The target is an SCP2 domain-containing protein from Archaea, possibly just one domain of it: MPKLFSEEWVKEYMRLLNESEEYEQAAKDWEGDFLFVVEPDEGLTEPMYIYLDLYHGKARDGYMVKDPSQVNAAFEFRGKYSNWKKLLNGEIDPIKGLVTGKFKLRGNMAKVMRYAKAAKALVEVAQKVETELPE

The starting nanobody, numbered sequentially along the chain: QLQLVESGGGLVQAGGSMRLSCAASGTISGMITGWHRQAPGKQRELVARILGDVTDYDDSVKGRFTISRDNTKNTVYLQMNSLKVEDTAVYYCAAIEFDPYDAGPRKTYWGQGTQVTVSS

Predicted structure:
Amino acid sequence: MPKLFSEEWVKEYMRLLNESEEYEQAAKDWEGDFLFVVEPDEGLTEPMYIYLDLYHGKARDGYMVKDPSQVNAAFEFRGKYSNWKKLLNGEIDPIKGLVTGKFKLRGNMAKVMRYAKAAKALVEVAQKVETELPE
Amino acid sequence: QLQLVESGGGLVQAGGSMRLSCAASGTISGMITGWHRQAPGKQRELVARILGDVTDYDDSVKGRFTISRDNTKNTVYLQMNSLKVEDTAVYYCAAIEFDPYDAGPRKTYWGQGTQVTVSS
């Protein structure tokens, strides 16, 4: 099983996302790339950054980022590692994370809210990746 | 500058119901909106908040209060059922704006408040 947020994990996630009919339909008109930021917390000592190019119901590109200053994504979604684990366990949903402050968004919030169904589908796909959690 | 105006408060008997409204002077669709309350001698506390269709309630009001909003009217509602004397407070509408350039601090707009008094 790939470790959470490794290059192998991102490749498997993209494969599953690009197979998801639910995501494809919910995001069919979506245009906007994301930088996902995993902030240090208990069990994680260094931040992790994931880039995804989301376009018309597909992920066109995705990879781990070492230097986030080299990425200018339309959106940034960030939170502590412990909250990312809860998201992937189904304990919180991404919009609930925003409303409670467990996650923060840089970018056009009104646009993200129009595609809330797609945001849920993104997370549901991530929950399907067989994953080994880092310590 | 976003303006928030509450209405619908007043006197109600315990066990009764009341609906609060909060009219915003502009678009709230991208904001966390909600209700806080402050009882005499107590700190202002969260009651309920909503972003899109996703809600979050304080445990003391779960199952009794329902937050909703109408984006076409830029209005947030709080339906309060099974009211208790402990619900007596000034209720404030709030709207939290996200910073489009930094995933950091938010700006919060407050209404003037509306009094809710629950009599036994």

All structures and binding outcomes here are computed predictions, not measurements.

Give the binder V54H, D56Q, P100Q and A103D, and it is predicted to bind far worse than the starting design, which is our reference until a mutant beats it. In CDR2, V54 rests against target I95 and K96, while D56 contacts target T100 and forms a salt bridge with K96. Losing both a hydrophobic contact and a charge pair could hurt, but the mutant has no reliable pose, and the two CDR3 changes may contribute.

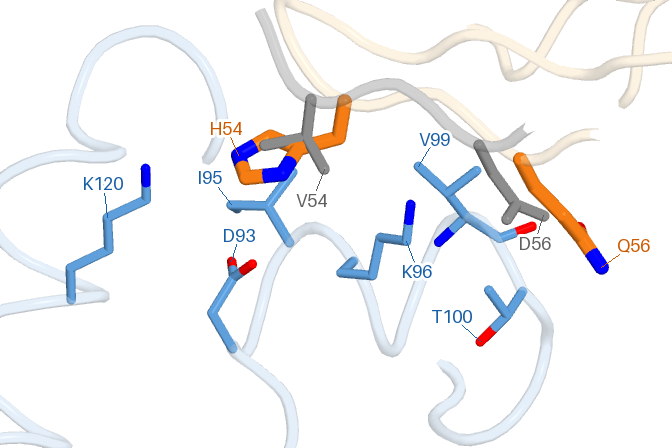
V54H and D56Q near target I95, K96 and T100, with old side chains in gray, new ones in orange and target residues in blue. Only one of the repeated predictions is pictured each time, with dashes for its possible hydrogen bonds; the text counts only contacts that most of the models share.

Benchmarked against the reference, the G30Y, R49W, R106S mutant ranks lower for predicted binding. CDR2 residue R49 lies against target V99 and T100 and hydrogen-bonds to the V99 backbone. Tryptophan loses that bond and meets target I95, V99 and M113 in a different pose, where binder S106 makes a backbone hydrogen bond with target L105 and binder Y30 finds no lasting partner. The new contacts apparently do not make up for the old arrangement.

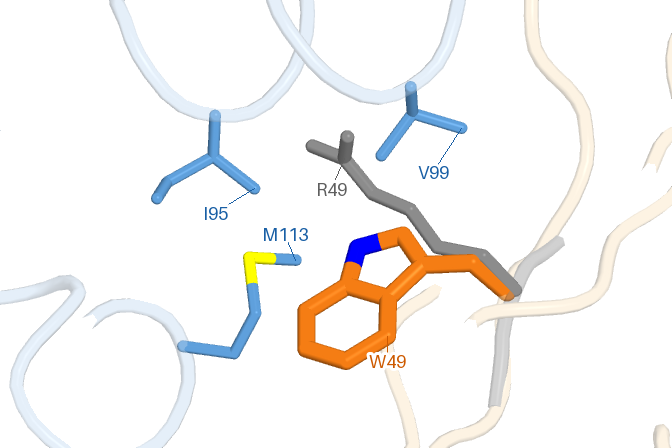
R49W with target I95, V99 and M113, the old binder superimposed on the new pose.

The L51V, D56L, P100V form is predicted to perform far worse than the reference. Binder L51 reaches from CDR2 into a hydrophobic patch of target I95, L98, V99, M109 and M113. Valine may be too short to fill it, and leucine at binder position 56 cannot pair with a lysine's charge. The mutant cannot be placed with confidence, so both explanations are inferences.

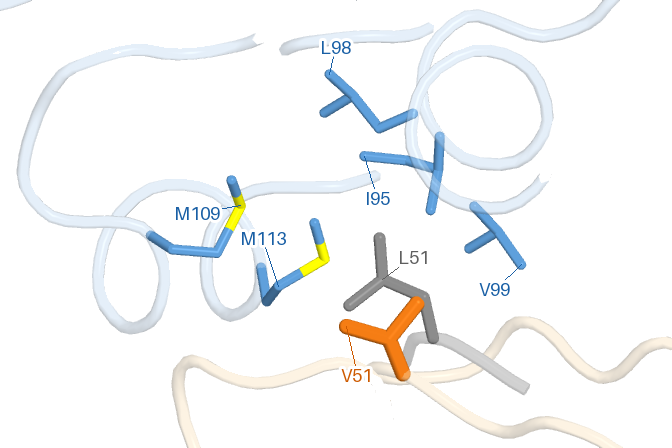
L51V among target I95, L98, V99, M109 and M113.

With I32K, R49W, A103E and G104D, the binder is expected to bind far worse. Both I32 in CDR1 and R49 in CDR2 normally sit against target V99. No dependable pose emerges, but putting a charge beside that valine while removing the arginine's hydrogen bond is a plausible cost. The two new CDR3 acids cannot be judged separately.

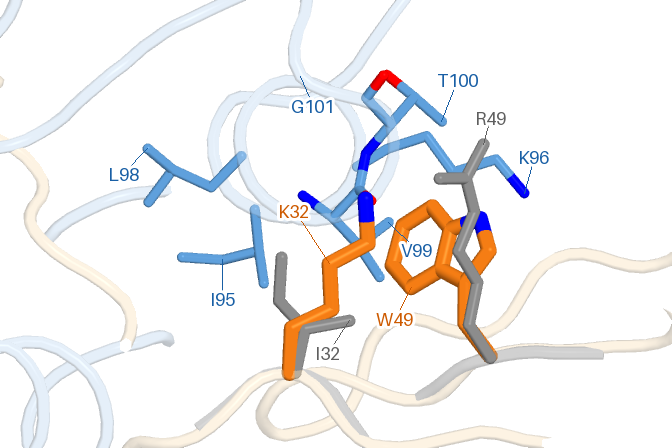
R49W and I32K near target V99 and T100, the mutant overlaid on the reference pose.

Compared with the reference, the F98L, D99E mutant ranks far lower for predicted binding. In CDR3, F98 leans on target M109, and D99 only grazes target L105 and R106. Both changes look conservative, yet the binding mode becomes uncertain. This stretch of loop may be sensitive to side-chain shape even when charge and hydrophobic character are kept.

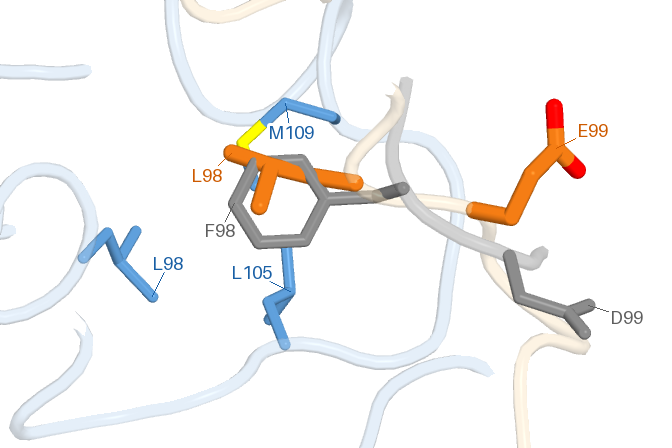
F98L and D99E with target L98, L105 and M109.

The R49Y, V54I, G104S form is expected to perform worse than the reference. It replaces the arginine that bonds to the target V99 backbone and enlarges the valine beside target I95 and K96, while binder G104 has no stable contact to lose. A poorer CDR2 fit is possible, though there is no trustworthy pose to show it.

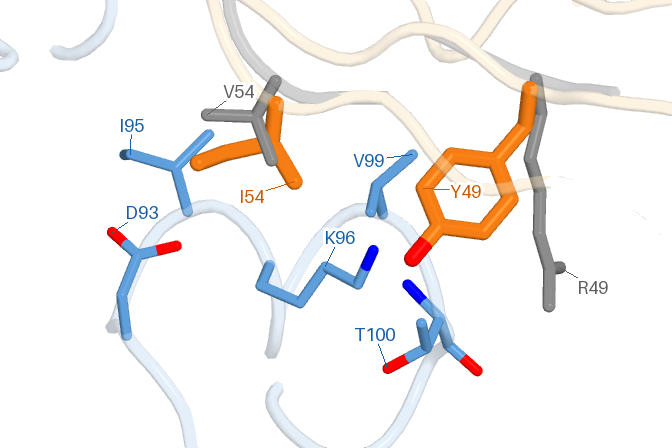
R49Y and V54I near target I95, K96, V99 and T100, the mutant overlaid on the reference pose.

If the binder gets T55W and A103E, it is predicted to bind far worse. Binder T55 hydrogen-bonds to target K96 through its backbone, and binder A103 skims target E76, R78, K104 and R106. Tryptophan might distort CDR2, or glutamate might fit badly among those mixed charges. With the mutant's placement unresolved, the contacts cannot tell us which.

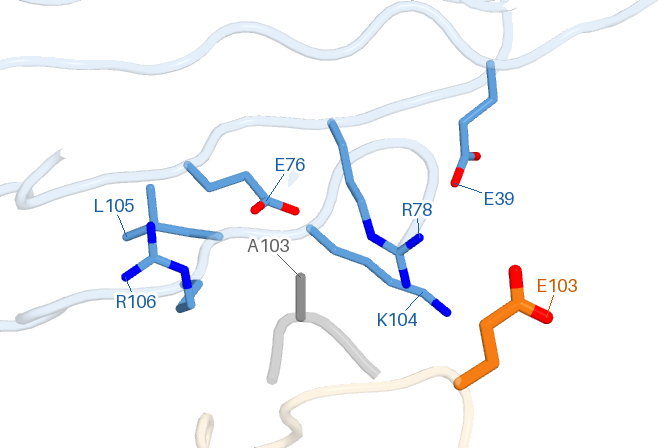
A103E near target E76, R78, K104 and R106, the mutant overlaid on the reference pose.

Set against the reference, the R49F, D102Q, G104D mutant ranks about equally for predicted binding. Binder F49 touches target I95 and V99 without the arginine's hydrogen bond, binder D104 gains a salt bridge with target K104, and position 102 stays peripheral. The pose shifts, bringing binder L46 onto target V99 and T100, but pulling binder L51 and V54 off target I95 and putting binder D56 near the like charge of target D93. Gains and losses seem to cancel, and the starting design remains the reference.

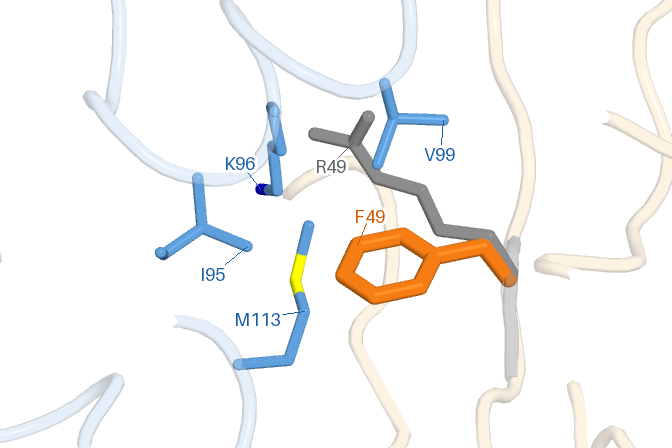
R49F with target I95, K96, V99 and M113, the old binder superimposed on the new pose.

The D56Y, F98H, A103P form is modelled as performing far worse than the reference. It removes the acid paired with target K96, puts a more polar ring where phenylalanine met target M109, and constrains the CDR3 backbone with proline. Any of these could matter, and no convincing pose is available to narrow it down.

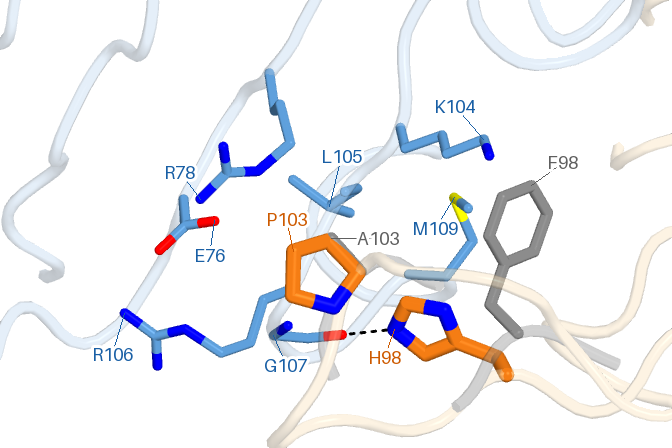
A103P and F98H with target K104, R106 and M109.

Give the binder S29I, M31F, G52L and Y101E, and it is predicted to bind better. Binder S29 and G52 hardly reach the target, whereas I29 now settles on target A110 and L52 on target M113. Binder F31 makes no consistent contact, and E101 only brushes target R106, as the tyrosine did. Covering more of the hydrophobic helical surface is the likeliest benefit, though no change is isolated. The salt bridge from binder D56 to target K96 disappears, so it seems dispensable. This mutant becomes the reference.

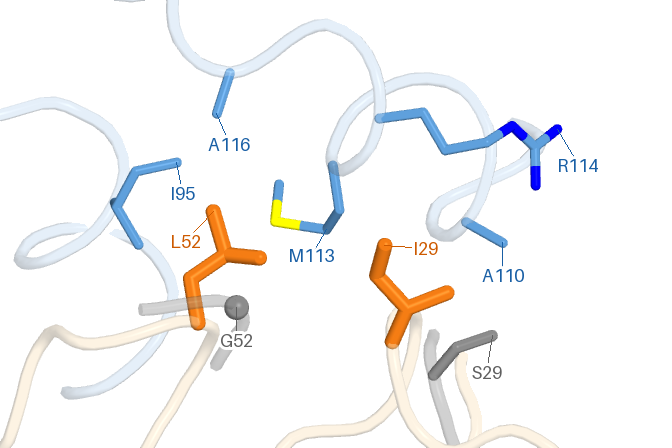
S29I and G52L with target I95, A110 and M113.

Benchmarked against this new reference, the I32V, L52F, V54W, D102W mutant ranks lower for predicted binding. Binder V32 still meets target V99, F52 extends to target R114, and W54 contacts target I95, K96 and V99 and hydrogen-bonds to D93. Binder W102 has no regular partner, while the D56 salt bridge returns. However, the pose shifts, separating binder I29, R49 and L51 from target A110, T100 and I95, respectively. The larger rings may gain their contacts at their neighbors' expense.

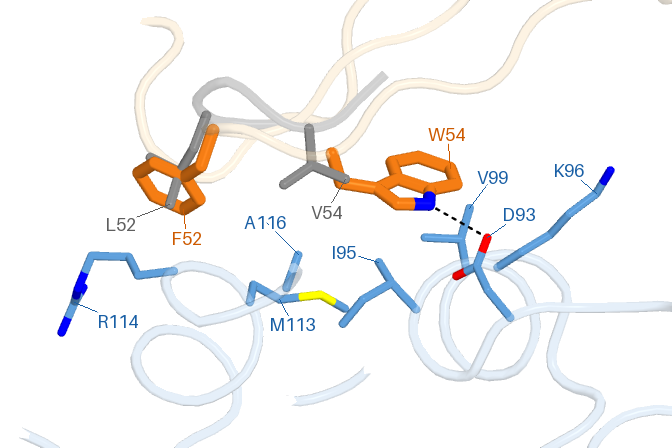
V54W and L52F with target D93, I95, K96, M113 and R114, the old binder superimposed on the new pose.

The F98L, A103Y form is predicted to perform far worse than the reference. Leucine keeps the contact with target M109, and tyrosine adds one with target R106 that alanine lacked. The contacts do not explain the drop. Both mutants containing F98L fare badly, though each carries a second change.

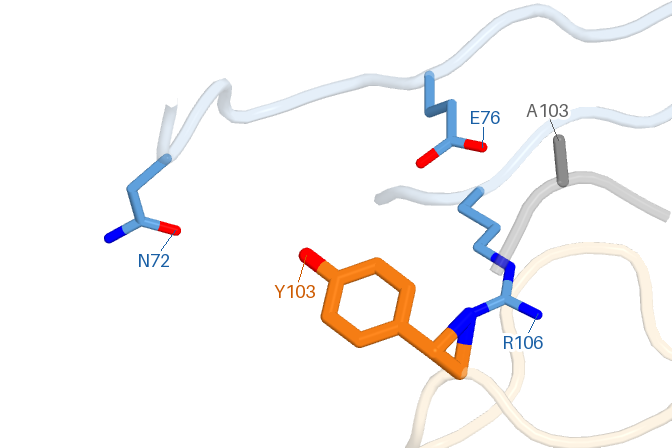
A103Y near target N72, E76 and R106, the old binder superimposed on the new pose.

With I29G, F31M, P100G and E101Y, the binder is expected to bind far worse. Binder G100 and Y101 gain backbone hydrogen bonds to target G107 and R106, respectively, where there were only glancing contacts. Meanwhile, binder G29 gives up target A110 and scarcely reaches M113. Lost packing and the flexibility of two extra glycines may outweigh the new bonds.

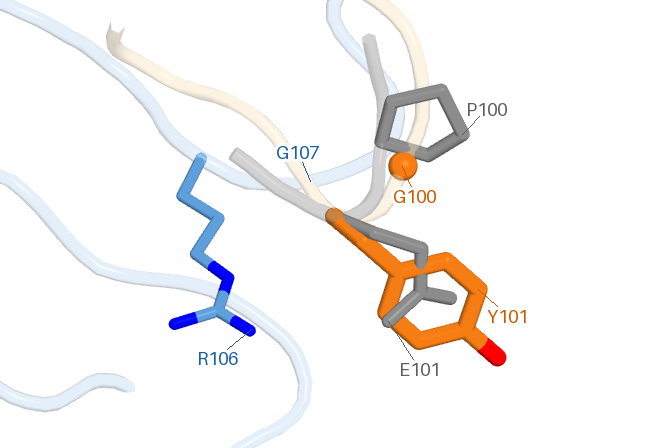
P100G and E101Y beside target R106 and G107.

Next to the reference, the L52I, G104R mutant ranks far lower for predicted binding. Binder L52 sits on target M113, and isoleucine, which branches closer to the backbone, may not fit the same way. Arginine adds bulk and charge at a CDR3 glycine with no persistent contact, so it could alter the loop. The mutant has no well-defined pose, and either change could be responsible.

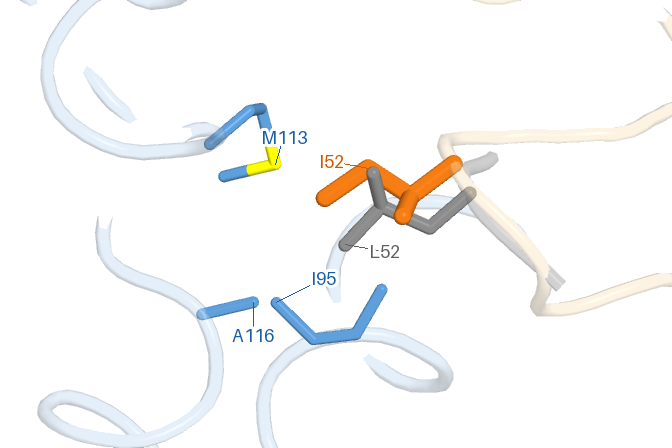
L52I with target I95, M113 and A116.

The F98Q, D99N, P100D form is expected to perform better than the reference. Binder Q98 keeps the contact with target M109, so an aromatic ring is not required there. Where D99 only skirted target G107, N99 lies against it and hydrogen-bonds to its backbone. An amide can donate a hydrogen bond where a carboxylate cannot, which may explain the gain. Binder D100 loses proline's faint contact with target R106 but could influence the loop's shape. All three changes join the reference.

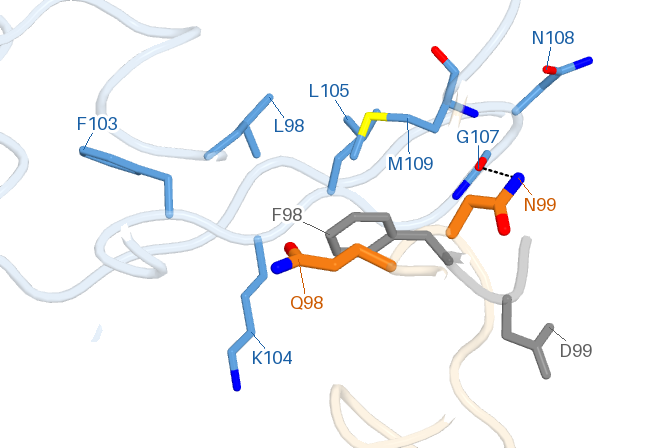
F98Q and D99N with target K104, G107 and M109.

If the binder is given E97D and R106S, it is predicted to bind better. Neither CDR3 position holds a contact with the target before or after, so the contacts offer no explanation, although an effect on loop shape or overall charge is possible. R106S also appeared in an earlier mutant that ranked lower, and it cannot be credited alone. Both changes are kept.

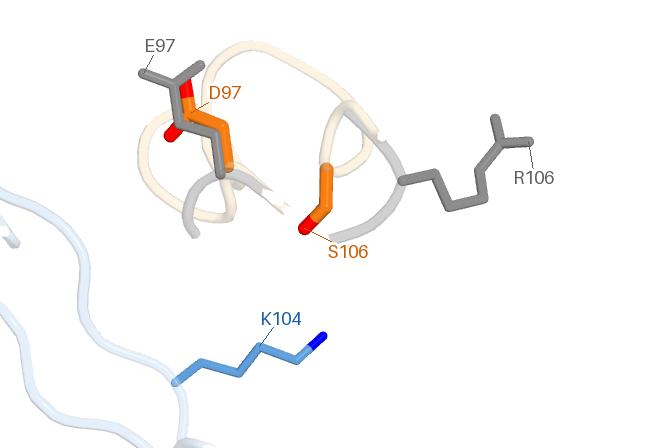
Binder changes R106S and E97D, shown with target K104.

The best design overall carries S29I, M31F, G52L, E97D, F98Q, D99N, P100D, Y101E and R106S. It has a confidently modelled interface and is predicted to bind far better than the start.

Its sequence: QLQLVESGGGLVQAGGSMRLSCAASGTIIGFITGWHRQAPGKQRELVARILLDVTDYDDSVKGRFTISRDNTKNTVYLQMNSLKVEDTAVYYCAAIDQNDEDAGPSKTYWGQGTQVTVSS

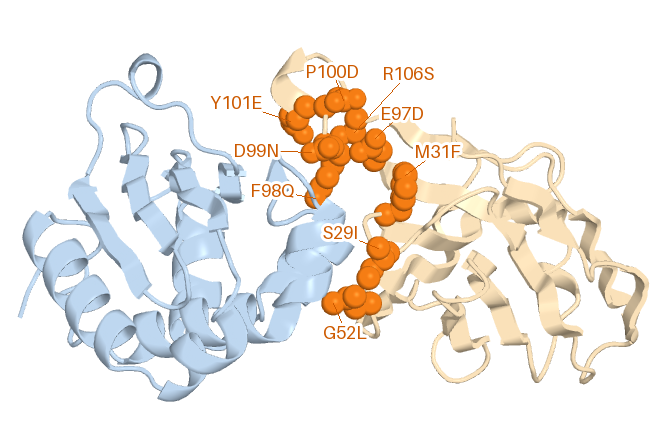
The whole final complex, with the target in pale blue, the binder in pale orange and side chains that differ from the start as orange spheres.

The predictions favor a binder that covers the target's helical patch of I95, L98, V99, A110 and M113 with medium-sized aliphatic side chains. Binder L51 is central, with I29 on target A110, I32 on target V99, L52 on target I95 and M113, and V54 on target I95 and K96.

Around that patch, they favor hydrogen bonds involving backbone atoms: binder R49 to the main chain of target V99 and T100, the binder T55 backbone to target K96, and binder N99 to the main chain of target G107. Binder Q98 fits against target K104 and M109, and binder D56 stays against target T100 without needing its salt bridge.

They lean against large aromatics at binder positions 52, 54 and 55, shortening I29 or L51, isoleucine at 52, a charge at 32, and leucine or histidine at 98. Mutants with an aromatic at 49 tie at best, and every mutant that replaces A103 ranks far lower. These changes all come in combinations, so treat them as cautions rather than rules for single positions, and check whether a new contact displaces existing ones before expecting it to help.